# Editing a minibinder against a Bradyrhizobium DUF2267 protein

We began with a helical minibinder of 71 residues, modelled with its first two helices lying against a largely helical surface of the target, a DUF2267 domain-containing protein from Bradyrhizobium. The structures and binding outcomes here were all computed, with no measurements behind them.

The target sequence: MSDEQAWDATATADELVEALKPLFADQAPEVVGAVLGQLLAVMVAGHCPELRDEAMKLVIDMARDLVPVEVEQLIEQGRVGEEWRGTKQ

The starting binder: MEGLSKDEKRRVLRHEARRGKLARLFELQVMSLKELKEELLKEGFTEEEAKEIIKEIEGNVPEAVLKEVFK

The binder's first helix offered positive side chains to the target's Asp14, Glu70 and Glu76. Its second helix laid leucines on a hydrophobic patch around the target's Leu51, Ala55 and Leu58, then ran past the target's loop at His47 and Cys48. Each trial edited the baseline, meaning the best binder so far, and was judged against it.

## Arg10 to Lys and Arg11 to Asn

In the first helix, the binder's Arg10 lay against the target's Gln73 and formed a salt bridge with its Glu76, while Arg11 only grazed the target's Trp7 and Asp14. The pair of edits ranked worse and was dropped. The variant could not be placed reliably on the target, so we had no contacts to tell us which edit mattered.

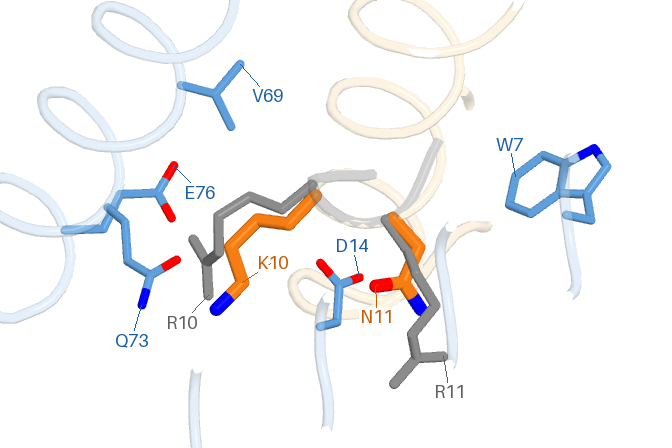
Arg10 to Lys and Arg11 to Asn, with old side chains gray, new ones orange, and the target's Trp7, Asp14, Gln73 and Glu76 blue. Here and below, any dashes link polar atoms that lie close in one sampled model; the text goes by what most predictions agree on, which may be fewer bonds.

## Leu28 to Phe

The binder's Leu28, in the second helix, rested on the target's Leu51, Glu54 and Ala55. With phenylalanine, predicted binding was essentially unchanged, and leucine stayed. The ring kept those partners and reached the target's Leu58, but contacts slipped elsewhere, perhaps cancelling the gain.

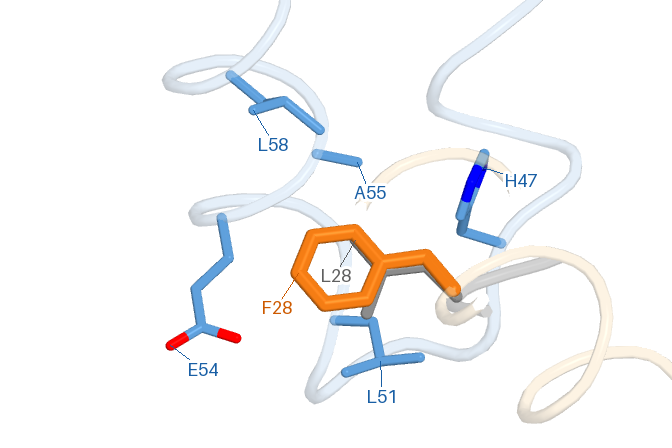
Leu28 to Phe, beside the target's Leu51, Glu54, Ala55 and Leu58.

## Leu25 to Met

One turn away, the binder's Leu25 sat among the target's Met43, Ala55, Leu58 and Val59. Methionine ranked about the same and was not adopted. It held only Leu58 of that group, while the binder's Leu22 and Leu28 gained contacts and Ala23 and Gln29 lost some. Neighbors may have made up the difference.

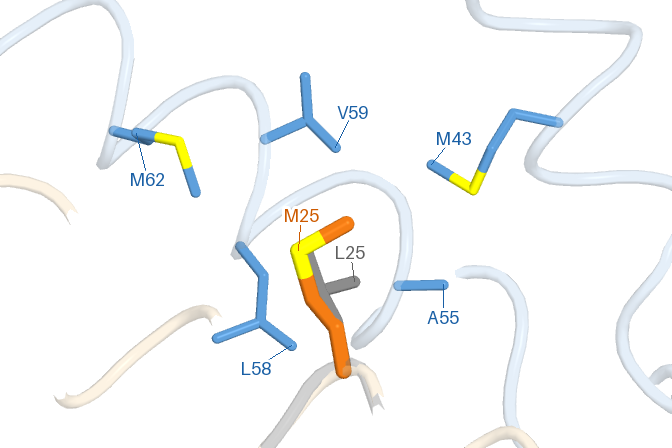
Leu25 to Met, among the target's Met43, Ala55, Leu58 and Val59.

## Lys21 to Phe and Gln29 to Ser

Also in the second helix, the binder's Lys21 stretched over the target's Leu58, Asp61 and Met62 and paired with its Asp65. The binder's Gln29 hydrogen-bonded to the target's His47 and Gly46 backbone. The calculation had no real preference, so the baseline stood.

Phenylalanine touched the target's Leu58, Val59 and Met62, serine just brushed its His47, and the binder's Leu22 settled against the target's N-terminal residues. Added packing plausibly balanced the lost polar bonds.

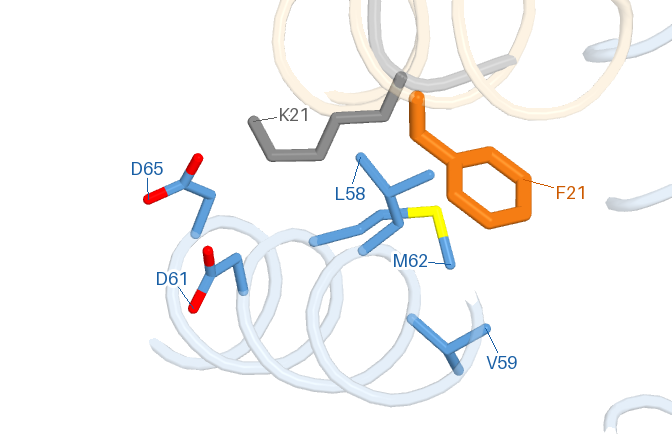
Lys21 to Phe, with the target's Leu58, Val59, Asp61, Met62 and Asp65.

## Arg14 to Glu and Leu28 to Phe

The binder's Arg14, in the first helix, covered the target's Leu66 and Val69, formed a salt bridge with Glu70 and hydrogen-bonded to Gln73. The binder's Leu28 still rested on the target's Leu51, Glu54 and Ala55. Predicted binding was reduced, and neither edit was kept.

No dependable bound arrangement emerged. Since Leu28 to Phe had been neutral alone, suspicion fell on the glutamate, which would have put a negative charge near the target's Glu70.

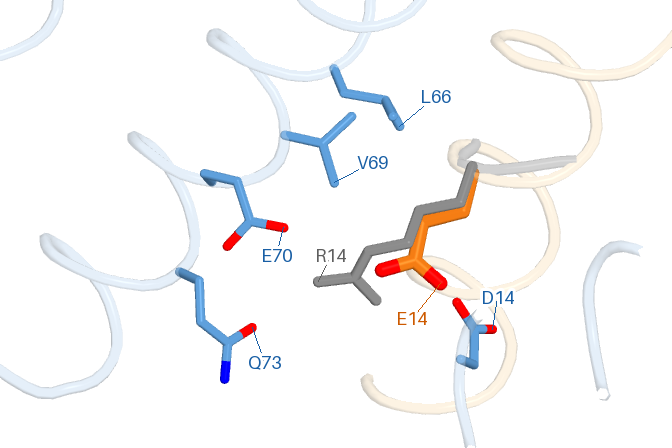
Arg14 to Glu, near the target's Asp14, Leu66, Val69, Glu70 and Gln73.

## Arg10 to Phe

Here the binder's Arg10, which touched the target's Gln73 and paired with its Glu76, became an uncharged ring. The calculation favored the edit, and it entered the baseline.

Phe10 spread across the target's Val69, Glu72, Gln73 and Glu76. Why would a ring suit such polar company? Glutamate and glutamine have hydrocarbon stems, and covering them may have been worth more than a salt bridge competing with water.

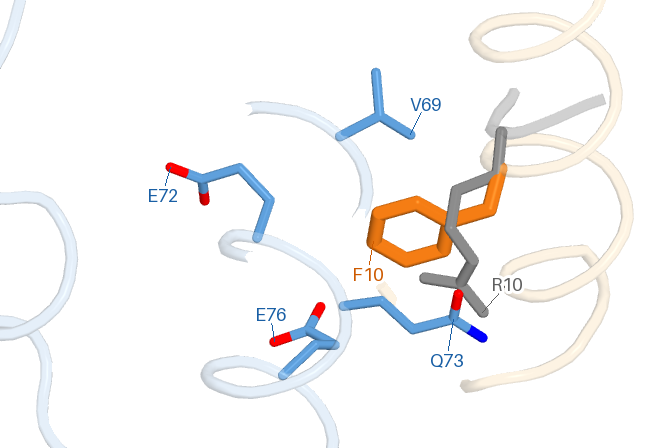
Arg10 to Phe, against the target's Val69, Glu72, Gln73 and Glu76.

## Arg11 to Gln

In this baseline, the binder's Arg11 hardly reached the target's Asp14. Glutamine left predicted binding about where it was, so arginine remained. The new side chain leaned on the target's Trp7, but the binder's Phe10 lost the target's Val69, possibly an even trade.

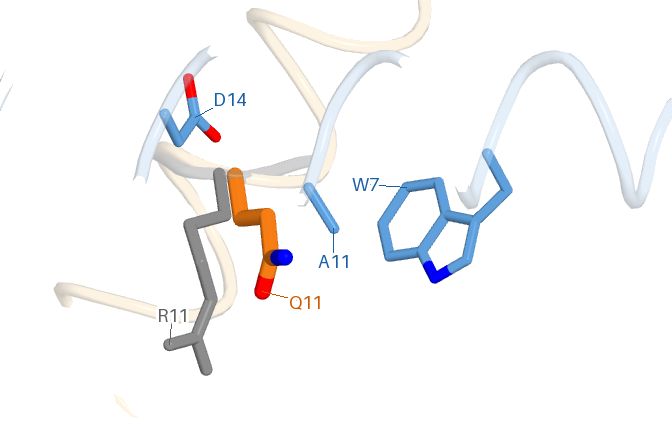
Arg11 to Gln, beside the target's Trp7, Ala11 and Asp14.

## Phe10 to Arg and Ser32 to Leu

The binder's Phe10 covered the target's helix from Val69 to Glu76. Its Ser32, in the second helix, touched the target's His47 and hydrogen-bonded to the Cys48 backbone. By the model, this variant was less likely to bind, and it was set aside.

Arginine recovered its salt bridge but covered less of the helix, and leucine touched Cys48 without the hydrogen bond. Undoing the earlier gain probably contributed, though leucine's share could not be separated.

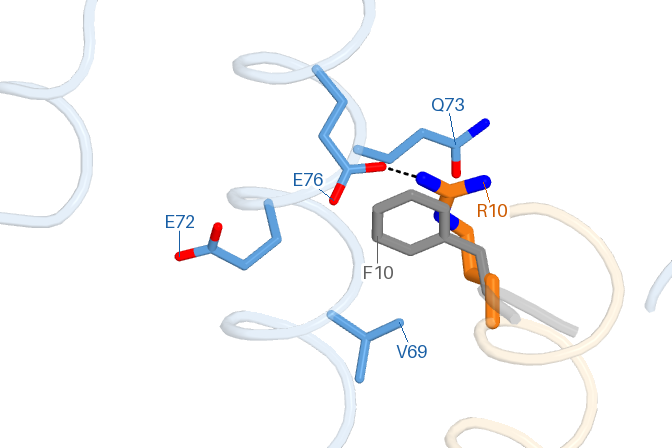
Phe10 to Arg, with the target's Val69, Glu72, Gln73 and Glu76.

## Ser32 to Thr

This edit added a methyl group to the binder's Ser32, which sat on the target's His47 and bonded to its Cys48 backbone. Predicted binding improved, and Thr32 joined Phe10 in the baseline. Threonine kept both interactions and also fitted against Cys48, so the likely benefit was extra packing with the hydroxyl preserved.

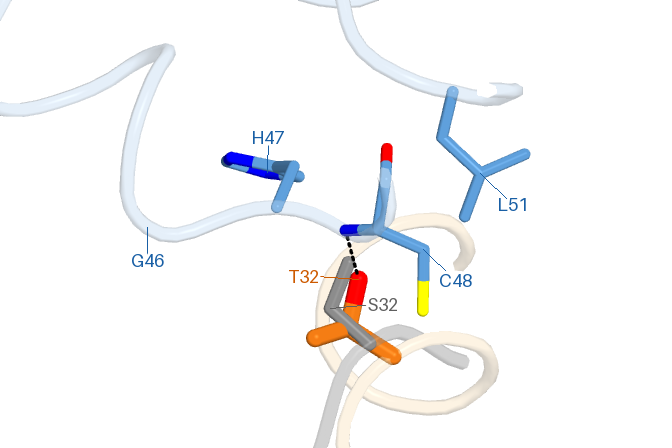
Ser32 to Thr, near the target's Gly46, His47, Cys48 and Leu51.

## Arg18 to Tyr and Glu58 to Arg

At the end of the first helix, the binder's Arg18 hydrogen-bonded to the target's Thr10, paired with its Asp14 and touched its Met62. The binder's Glu58, in the third helix, had no consistent partner on the target. Together the edits ranked better, and both were carried forward.

Tyrosine nestled against the target's Thr10, Met62 and Leu66, and the new arginine hydrogen-bonded to the target's Gly46 backbone. The target's Asp14, meanwhile, found a salt bridge with the binder's Arg14. Aromatic packing, the added bond or both could have been responsible.

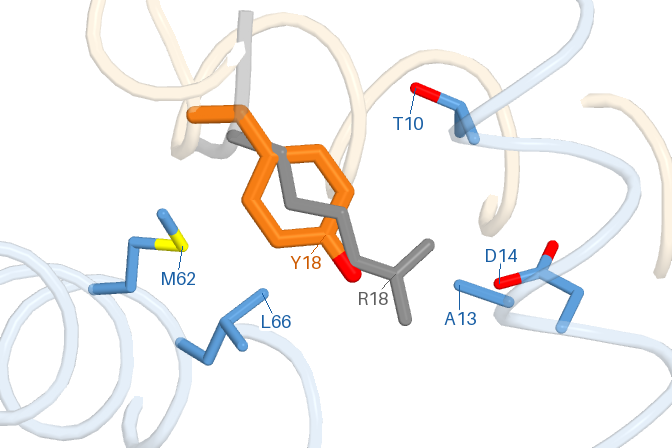
Arg18 to Tyr, among the target's Thr10, Asp14, Met62 and Leu66.

## Thr32 to Lys

The binder's Thr32 fitted against the target's His47 and Cys48 and bonded to the loop's backbone. Lysine was strongly disfavored by the calculation, and threonine stayed.

The longer side chain bonded to the target's Gly46 backbone instead. The binder's Arg58 lost its own bond there, and its Glu35 came away from the target's Cys48. Lysine seemed to have abandoned one site and displaced a neighbor from another.

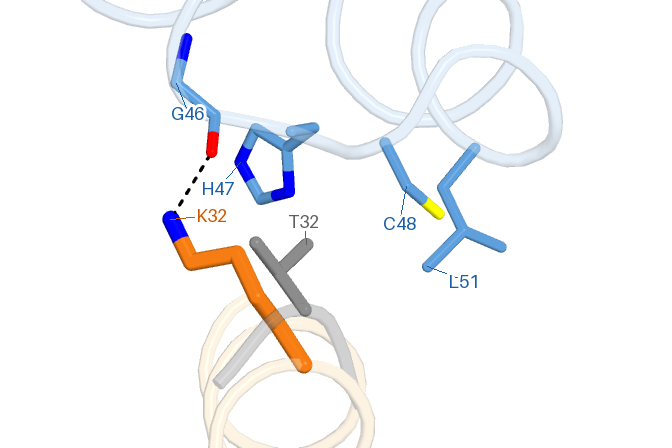
Thr32 to Lys, with the target's Gly46, His47, Cys48 and Leu51.

## Val12 to Leu

Back in the first helix, the binder's Val12 leaned on the target's Trp7. Leucine was expected neither to help nor to hurt, and was not retained. It only skimmed the tryptophan, suggesting that this contact carried little weight.

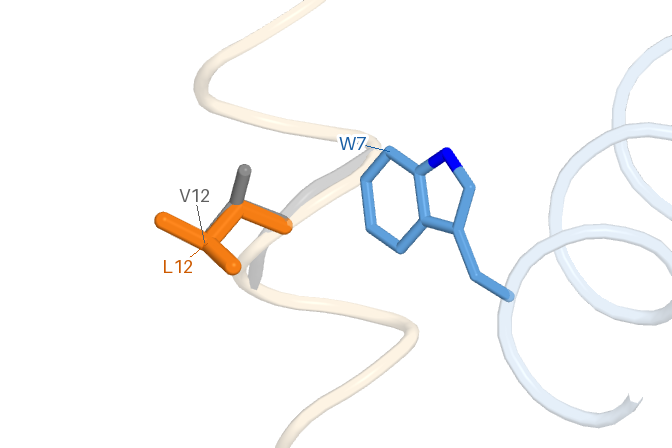
Val12 to Leu, beside the target's Trp7.

## Phe10 to Lys and Arg24 to Gln

The binder's Phe10 now lay on the target's Glu72, Gln73 and Glu76. Its Arg24, in the second helix, paired with the target's Glu54 and touched Leu58. Predicted binding fell sharply, and the baseline held.

The model found no convincing placement for this variant. Removing a ring from one helix and a salt bridge from the other may have loosened both, but the trial could not apportion the loss.

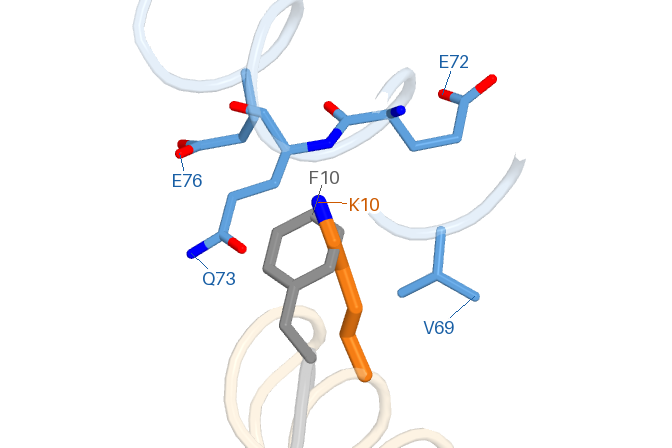
Phe10 to Lys, with the variant laid onto the earlier design's pose beside the target's Val69, Glu72, Gln73 and Glu76.

## Thr32 to Leu

A purely hydrophobic side chain replaced the binder's Thr32, which touched the target's His47 and Cys48 and bonded to the latter's backbone. The result ranked far worse and was discarded.

Leucine made only glancing contact with the target's Gly46 and Cys48, and the binder's Leu25 and Glu35 each lost some packing. Taken with lysine, this suggested that the loop suited a small residue bearing a hydroxyl.

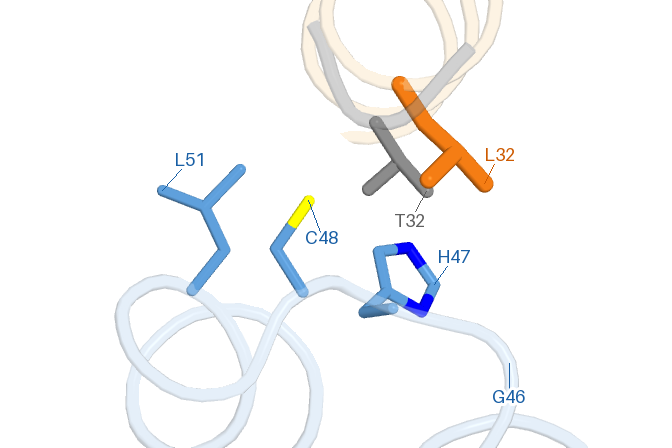
Thr32 to Leu, near the target's Gly46, His47, Cys48 and Leu51.

## Arg14 to Met and Thr32 to Ser

The binder's Arg14 now bridged the target's Asp14 and Glu70, bonded to its Gln73 and touched its Leu66, while the binder's Thr32 held the target's His47 and Cys48. These edits were expected to hurt binding, and neither was adopted.

Methionine lay against the target's Asp14 and Leu66 without any of the polar bonds. Serine kept the backbone bond but gave up packing on Cys48. Serine had already ranked below threonine, so the cost of methionine itself remained uncertain.

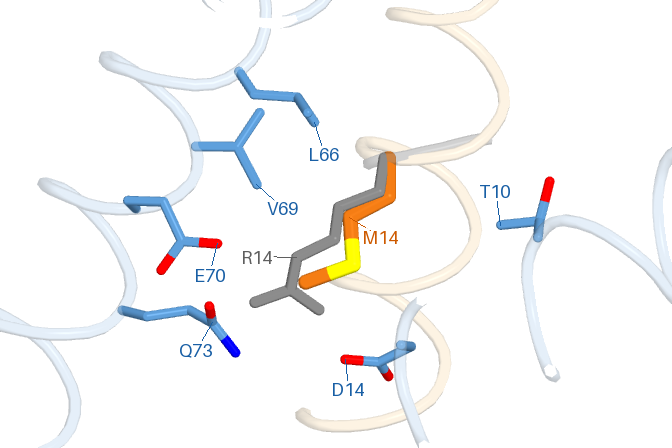
Arg14 to Met, among the target's Asp14, Leu66, Glu70 and Gln73.

## Phe10 to Ser

The binder's Phe10, resting on the target's Glu72, Gln73 and Glu76, became small and polar. Predicted binding was reduced, so phenylalanine remained. Serine hydrogen-bonded to the target's Gln73, but that apparently could not replace the ring's broad coverage, much as arginine's salt bridge had not matched it.

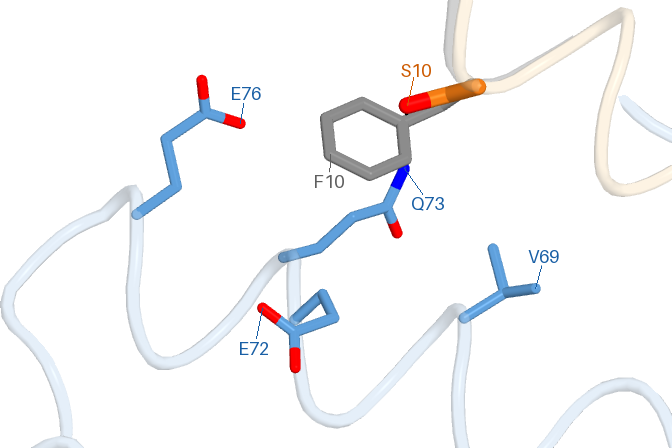
Phe10 to Ser, against the target's Val69, Glu72, Gln73 and Glu76.

## The resulting design and what the predictions favored

The best design carried Arg10 to Phe, Arg18 to Tyr, Ser32 to Thr and Glu58 to Arg. It ranked far better than the start, and its interface was predicted with confidence.

Its sequence: MEGLSKDEKFRVLRHEAYRGKLARLFELQVMTLKELKEELLKEGFTEEEAKEIIKEIRGNVPEAVLKEVFK

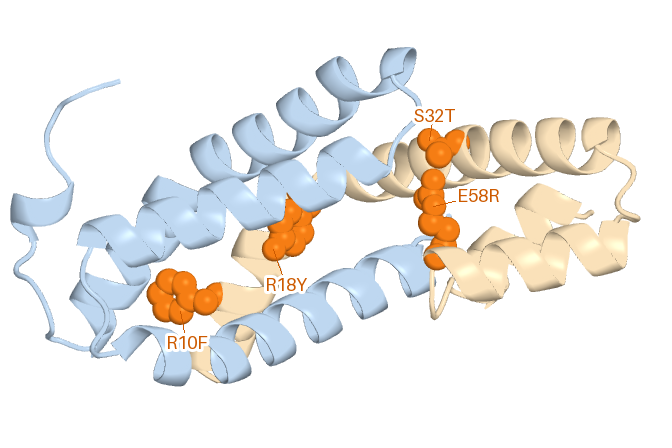
The whole final complex, with the target pale blue, the binder pale orange, and side chains that differ from the start as orange spheres.

So what did this target want? The predictions spoke most clearly at two binder positions. At 10, they favored an aromatic ring over the target's Glu72, Gln73 and Glu76, ahead of arginine or serine. At 32, they favored threonine, which both hydrogen-bonded to the target's Cys48 backbone and fitted snugly against that loop. The binder's Tyr18 and Arg58 were favored as a pair, though never tested apart.

Through the middle of the modelled interface, the binder's Leu25 and Leu28 covered the hydrophobic patch, where methionine and phenylalanine, respectively, were tolerated without gain. The binder's Arg14 and Arg24 met acidic target residues and seemed worth keeping, although that evidence came only from paired edits. The substitutions tried at binder positions 12, 21 and 29, and glutamine at 11, made little difference.

The predictions argued against lysine or leucine at binder position 32, against giving up the ring at 10, and probably against a negative charge at 14. They favored a binder with broad aromatic coverage at one end, a small hydroxyl-bearing residue at the other, and hydrophobic packing flanked by positive charges in between.